# Nanobody design against a Succinatimonas cyclophilin-like protein

This site asks a binder to cover greasy side chains while also satisfying the polar groups among them. Aromatic rings and prolines lie alongside acidic residues and backbone groups, which are costly to bury without a partner. The target is a cyclophilin-like domain-containing protein from Succinatimonas, and the binder is a nanobody of 121 residues. All structures and binding effects here are computed, not measured.

Target sequence, possibly one domain of the protein: MIFACGTWGSIAMAQDVIMTINDTKYVVTVDENTAAGKLFLEVLPLSLNFENFGSNERIAYLPHKLDMNSYEEPISVKRGGMTYYVPWGNLAVFRKSFSCSADLAPLGAMSEEAISALEKSGSADVSFKLK

Starting nanobody: QVQLVESGGGSVQAGGSLRLSCAASGYTYSITSMAWFRQAPGKGDERVAVIYIGTGTTNYADSVKGRFTISQDNAKNTVYLQMNSLKPEDTALYYCASSGREGGYPPKYNWGQGTQVTVSS

Numbering runs sequentially along each chain and follows no antibody scheme. Every replacement is in the binder, and each trial is compared with the parent, the best design up to that point.

## 1. Positions 32, 52 and 106

The predicted outcome for threonine 32 to valine, tyrosine 52 to alanine and proline 106 to valine is a large loss. In the parent, CDR1 Thr32 hydrogen-bonds to target Tyr85 and rests on target Pro87 and Trp88. CDR2 Tyr52 covers target Val86 and Pro87, and CDR3 Pro106 meets target Phe94 and Phe98. The variant has no reliable pose, so the loss cannot be traced to any one of these.

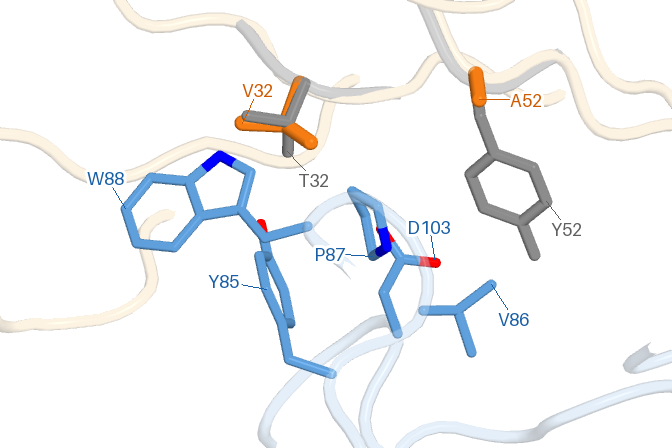
Threonine 32 to valine and tyrosine 52 to alanine on the parent's pose near target Tyr85, Pro87 and Trp88, with old side chains gray, new ones orange and target residues blue. Here and below, any dashes link polar atoms that lie close in one sampled model; the description keeps to bonds found in a majority of the models.

## 2. Positions 101, 104 and 105

With arginine 101 to proline, glycine 104 to leucine and tyrosine 105 to aspartate, all in CDR3, predicted affinity falls sharply. Binder Arg101 lies against target Phe53, Tyr85 and Trp88 and forms a salt bridge with target Glu57. Proline has neither that reach nor that charge. Binder Gly104 bonds through its backbone to target Asn56, while Tyr105 only grazes the target. No dependable pose emerges.

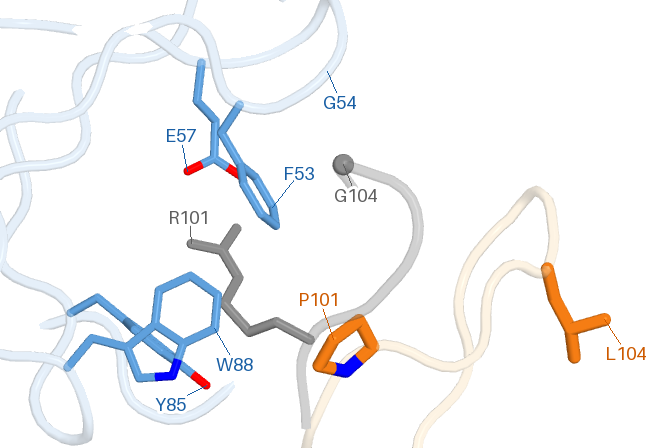
Arginine 101 to proline and glycine 104 to leucine on the parent's pose, near target Phe53, Glu57 and Trp88.

## 3. Positions 99, 104, 106 and 107

Carrying serine 99 to glycine, glycine 104 to arginine, proline 106 to leucine and proline 107 to arginine, the binder is predicted to bind far worse. Binder Pro107 sits against target Tyr85, Ala102 and Leu104, with a backbone hydrogen bond to that alanine. Arginine plausibly suits this largely nonpolar spot poorly, but the pose is unresolved and the whole CDR3 loop may be disturbed.

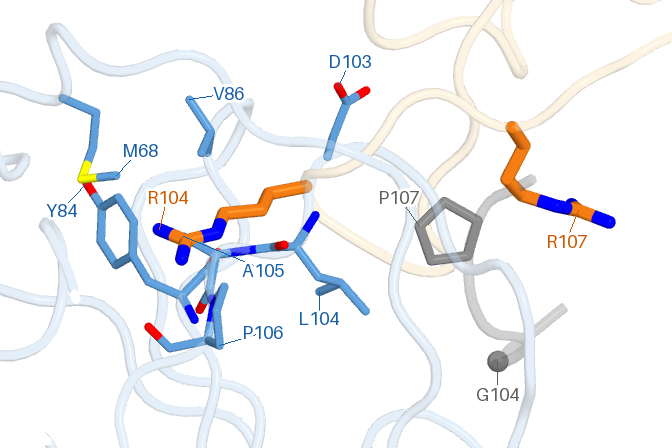
Glycine 104 to arginine and proline 107 to arginine on the parent's pose, near target Val86, Asp103 and Leu104.

## 4. Position 99

For serine 99 to tyrosine, the computed result is a large loss. This CDR3 serine only brushes target Ala102 and Asp103, yet the variant finds no trustworthy pose. A light contact need not mean spare room, and the ring probably crowds the target or the binder's own loop.

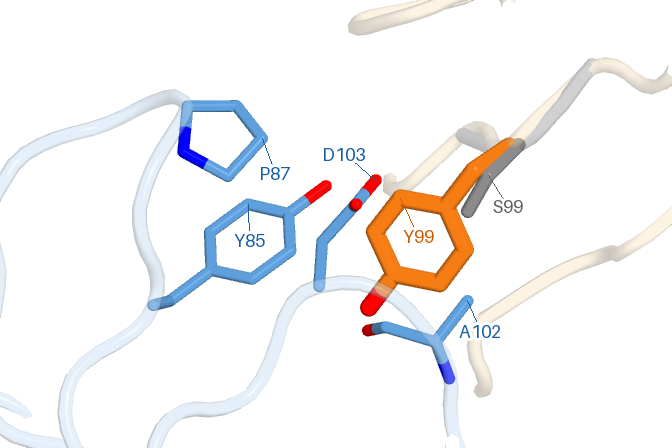
Serine 99 to tyrosine on the parent's pose, beside target Ala102 and Asp103.

## 5. Position 33

The variant with serine 33 to phenylalanine drops steeply in predicted affinity. This CDR1 serine hydrogen-bonds to target Asp103. The new pose is uncertain, but phenylalanine cannot make that bond and would likely press a bulky nonpolar ring against the carboxylate.

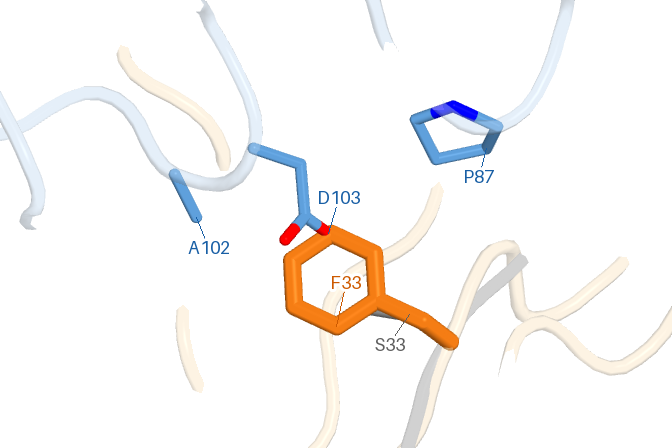
Serine 33 to phenylalanine on the parent's pose, near target Pro87 and Asp103.

## 6. Positions 55, 107 and 108

With threonine 55 to aspartate, proline 107 to serine and lysine 108 to phenylalanine, the binder is expected to bind much worse. CDR2 Thr55 and CDR3 Lys108 make only glancing contacts in the parent. Losing the well-packed ring of binder Pro107 is therefore a reasonable suspect, though it is not tested alone and the variant cannot be placed with confidence.

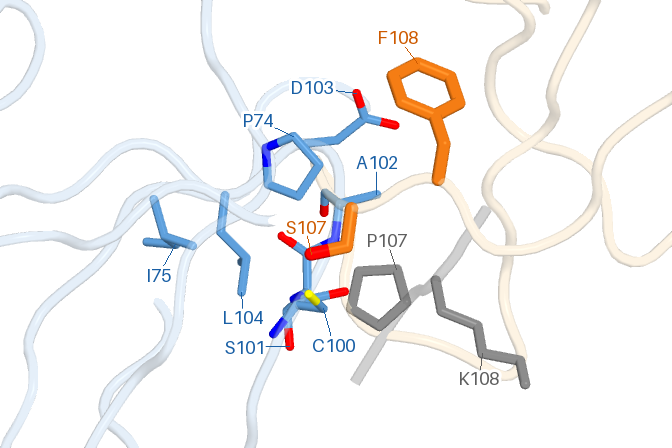
Proline 107 to serine and lysine 108 to phenylalanine on the parent's pose, near target Cys100, Ala102 and Leu104.

## 7. Position 52

Tyrosine 52 to leucine gives a large predicted loss against the parent. The tyrosine covers target Val86 and Pro87, and the leucine variant has no settled pose. Aromatic faces pair well with proline rings, so shape may matter here beyond simple greasiness. This could also account for trial 1, which puts alanine at this position.

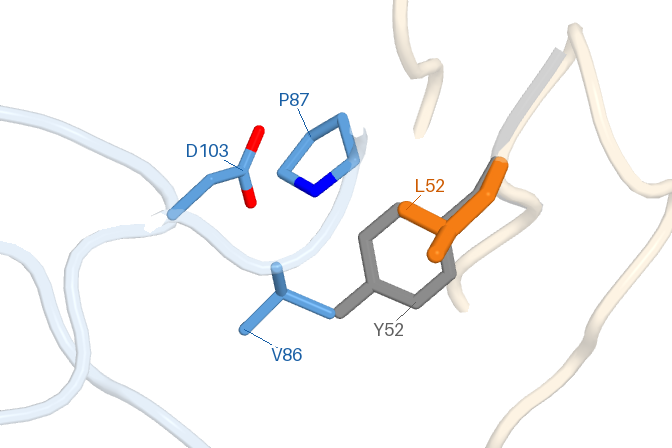
Tyrosine 52 to leucine on the parent's pose, beside target Val86 and Pro87.

## 8. Position 105

With tyrosine 105 to leucine, predicted affinity rises above the parent's. Both side chains merely skim target Phe53, Asn56 and Glu57. Elsewhere, binder Tyr95 gains contact with target Phe3 and binder Pro107 with target Ser101, while binder Gly104 loses its bond to target Asn56. The local contacts do not explain the gain, which may reflect a small shift in seating. This variant becomes the parent.

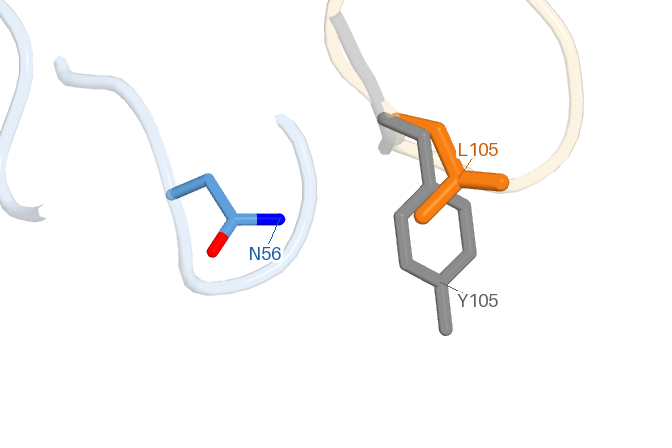
Tyrosine 105 to leucine beside target Asn56.

## 9. Positions 31, 32, 102 and 103

Carrying isoleucine 31 to leucine, threonine 32 to valine, glutamate 102 to histidine and glycine 103 to glutamate, the binder is predicted to bind better. In CDR1, Leu31 stays off the target, and Val32 keeps target Pro87 but gives up target Tyr85 and Trp88. In CDR3, His102 grazes target Phe53, and Glu103 lies against target Phe53 and Gly54, where glycine had no steady contact.

Binder Pro107 also reaches target Phe94 and Phe98. Binder Arg47 gains a salt bridge to target Glu73 but leaves target Tyr71, and binder Tyr52 leaves target Val86. The added aromatic coverage may outweigh the losses, though no single replacement can be credited. All four carry forward.

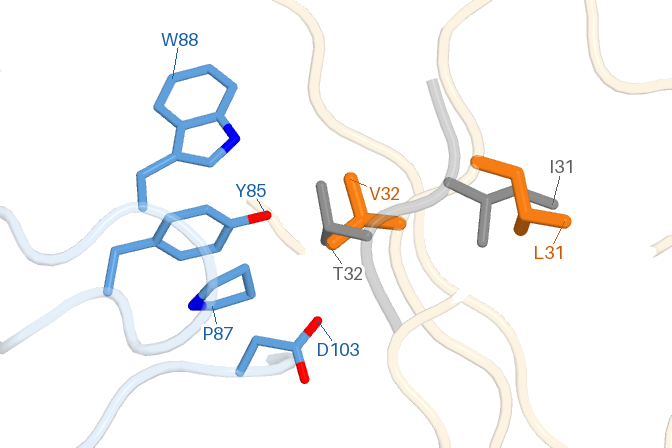
Threonine 32 to valine and isoleucine 31 to leucine, with target Tyr85, Pro87 and Trp88.

## 10. Positions 33, 52, 59 and 105

The modelled outcome for serine 33 to glycine, tyrosine 52 to leucine, asparagine 59 to lysine and leucine 105 to methionine is a large loss, with no credible pose. Glycine removes the hydroxyl that bonds to target Asp103, and lysine displaces the binder amide that bonds to the backbone of target Asn69. Leucine at binder position 52, already costly alone, may be explanation enough.

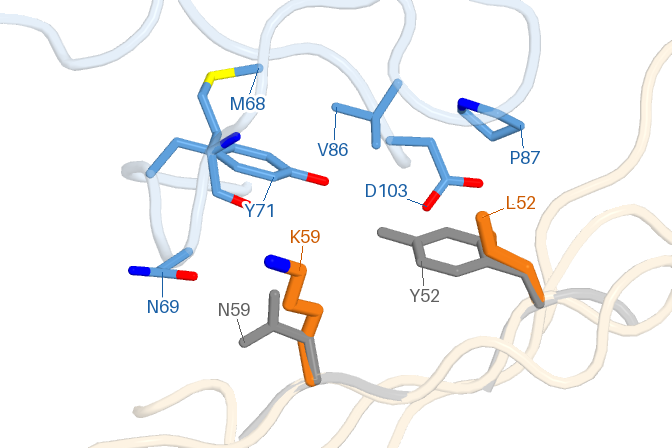
Tyrosine 52 to leucine and asparagine 59 to lysine on the parent's pose, near target Asn69 and Pro87.

## 11. Positions 102, 103, 106 and 108

With histidine 102 to glycine, glutamate 103 to aspartate, proline 106 to leucine and lysine 108 to glutamate, predicted affinity decreases. Binder Leu106 extends proline's contact with target Phe98 to target Asn56, Phe94 and Lys96. However, the shorter aspartate no longer reaches target Phe53 or Gly54, and binder Glu108 keeps target Phe98 but loses target Cys100. These losses, or a looser loop with glycine, may outweigh the extra packing. The parent stays.

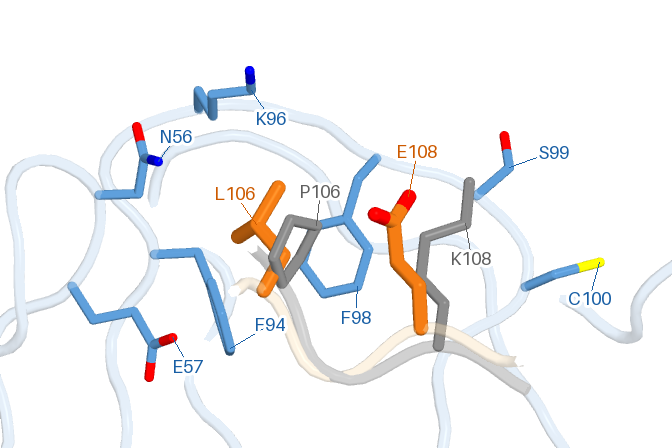
Proline 106 to leucine and lysine 108 to glutamate, with target Phe94, Lys96, Phe98 and Cys100.

## 12. Positions 100, 105 and 106

Carrying glycine 100 to glutamate, leucine 105 to phenylalanine and proline 106 to leucine, the binder is expected to bind better. Binder Glu100 has no steady target contact and Phe105 remains peripheral, while Leu106 spreads across target Asn56, Phe94 and Phe98. New hydrogen bonds link binder Ser99 to target Asp103 and binder Glu103 to the backbone of target Gly54. Binder Pro107 loses target Tyr85, and binder Lys108 loses target Cys100.

Leucine's wider coverage plausibly helps, but it also appears in trials 3 and 11, so any benefit depends on its neighbors. All three replacements carry forward.

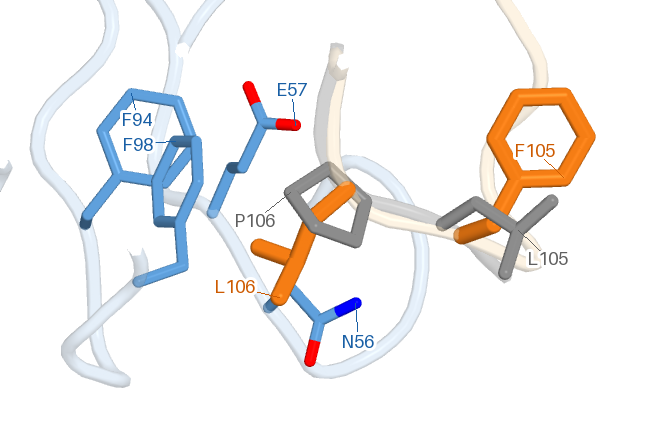
Proline 106 to leucine and leucine 105 to phenylalanine, with target Asn56, Phe94 and Phe98.

## 13. Positions 33, 52 and 109

For serine 33 to glycine, tyrosine 52 to proline and tyrosine 109 to phenylalanine, the prediction is a large loss. CDR3 Tyr109 rests on target Ser101 and Ala102, and phenylalanine retains its ring. The pose is unresolved, but the likelier causes are removing the hydroxyl facing target Asp103 and the ring covering target Pro87.

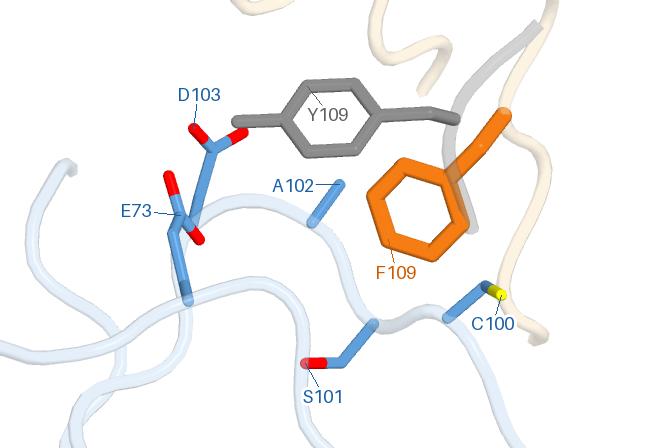
Tyrosine 109 to phenylalanine on the parent's pose, near target Ser101 and Ala102.

## 14. Positions 101, 103, 108 and 109

Computed affinity falls far below the parent's with arginine 101 to leucine, glutamate 103 to serine, lysine 108 to isoleucine and tyrosine 109 to arginine. Leucine cannot form the salt bridge to target Glu57, and serine is probably too short to reach target Phe53 and Gly54. The other two replacements alter side chains lying on target Phe98 and Ala102. No firm pose is available to separate these effects.

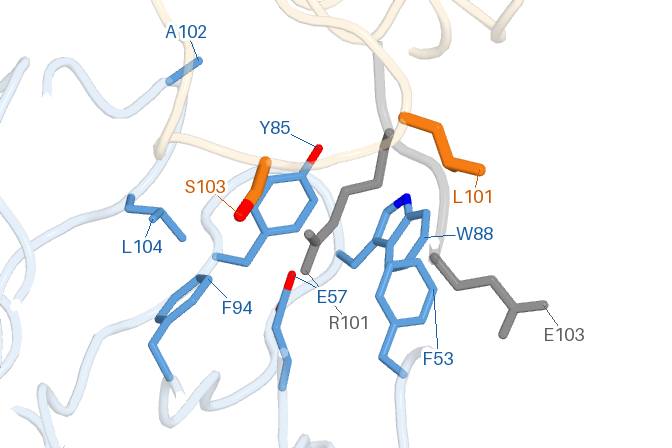
Arginine 101 to leucine and glutamate 103 to serine on the parent's pose, near target Phe53, Glu57 and Trp88.

## 15. Positions 103, 105, 107 and 109

Carrying glutamate 103 to tryptophan, phenylalanine 105 to methionine, proline 107 to leucine and tyrosine 109 to valine, the binder is predicted to bind far worse. In the parent, Pro107 nestles among target Phe94, Phe98 and Leu104. Leucine is also nonpolar but lacks proline's backbone constraint, and tryptophan removes the carboxylate facing target Gly54. Either could matter, as the binding mode is left uncertain.

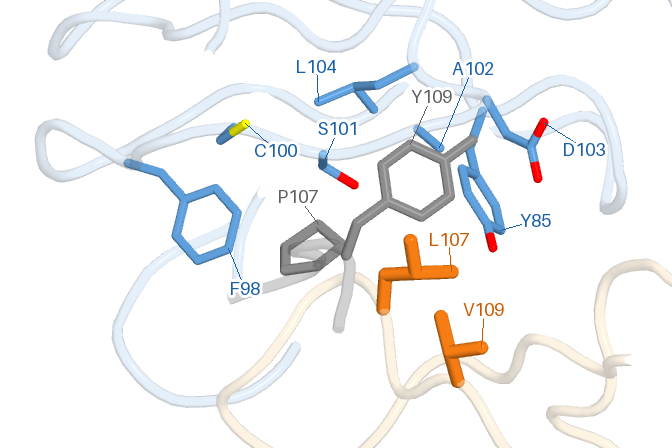
Proline 107 to leucine and tyrosine 109 to valine, with target Phe98, Ala102 and Leu104.

## 16. Positions 101, 106 and 109

The computed outcome for arginine 101 to lysine, leucine 106 to isoleucine and tyrosine 109 to leucine is a large loss, without a dependable pose. Lysine keeps the charge for target Glu57 but lacks the flat guanidinium that suits the surrounding aromatic rings. Isoleucine moves the branch point beside target Phe94 and Phe98, and leucine removes the ring over target Ala102. Similar chemistry may not make up for altered shape.

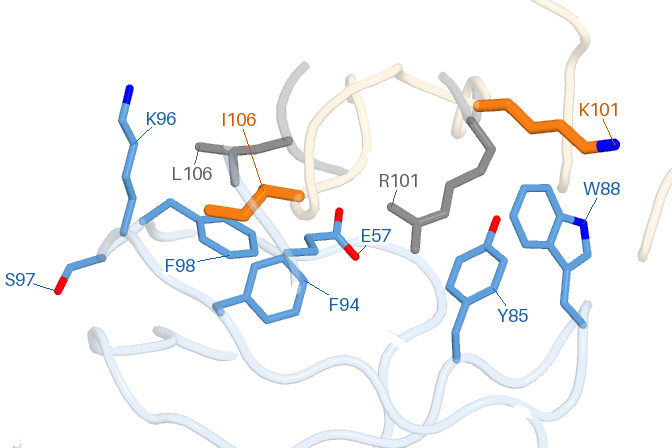
Arginine 101 to lysine and leucine 106 to isoleucine on the parent's pose, near target Glu57, Trp88 and Phe98.

## 17. Positions 32, 101 and 105

With valine 32 to serine, arginine 101 to aspartate and phenylalanine 105 to leucine, predicted affinity drops sharply and no convincing pose remains. Serine offers target Pro87 less nonpolar surface, and leucine at binder position 105 is tolerated in earlier parents. The main suspect is the aspartate, which would turn the attraction to target Glu57 into repulsion.

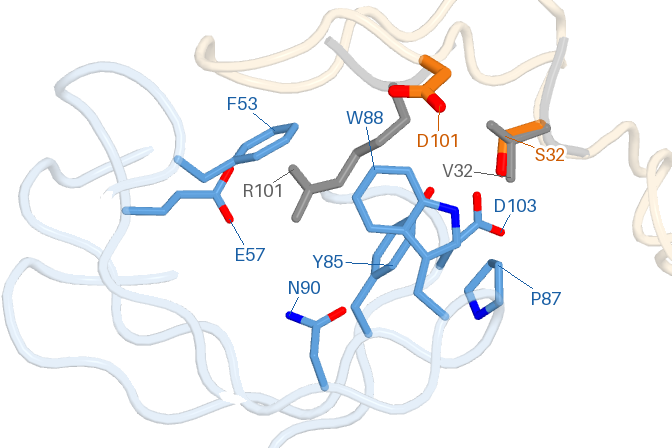
Arginine 101 to aspartate and valine 32 to serine on the parent's pose, near target Glu57, Pro87 and Trp88.

## The resulting design

The best design comes from trial 12 and is predicted to bind far better than the start, with a confidently modelled interface. Its new residues are Leu31, Val32, Glu100, His102, Glu103, Phe105 and Leu106.

Final sequence: QVQLVESGGGSVQAGGSLRLSCAASGYTYSLVSMAWFRQAPGKGDERVAVIYIGTGTTNYADSVKGRFTISQDNAKNTVYLQMNSLKPEDTALYYCASSERHEGFLPKYNWGQGTQVTVSS

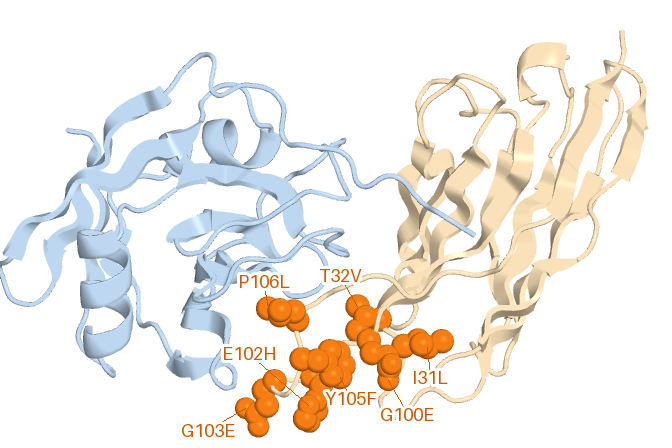
The final complex, with the target pale blue, the binder pale orange and side chains that differ from the start as orange spheres.

## What the target wants

The predictions favor a CDR3 that covers the target's aromatic patches and pairs with the polar groups beside them. Binder Arg101 spans target Phe53, Tyr85 and Trp88 while pairing with target Glu57, and binder Glu103 is long enough to reach target Phe53 and the Gly54 backbone. Nonpolar Leu106 and Pro107 cover target Phe94 and Phe98, and binder Tyr109 rests on target Ser101 and Ala102. Evidence for all these positions comes from combined replacements. The framework adds binder Phe37, Asp45, Tyr95 and Trp111 around target Phe3, untested by any trial.

Single replacements give the clearest guidance. The predictions favor small serines at binder positions 33 and 99, facing target Asp103, and tyrosine at binder position 52, over target Pro87. Peripheral position 105 accepts leucine or phenylalanine. They argue against bulky rings in place of those serines, against an aliphatic substitute for Tyr52 and, less directly, against replacing Arg101, Pro107 or Tyr109.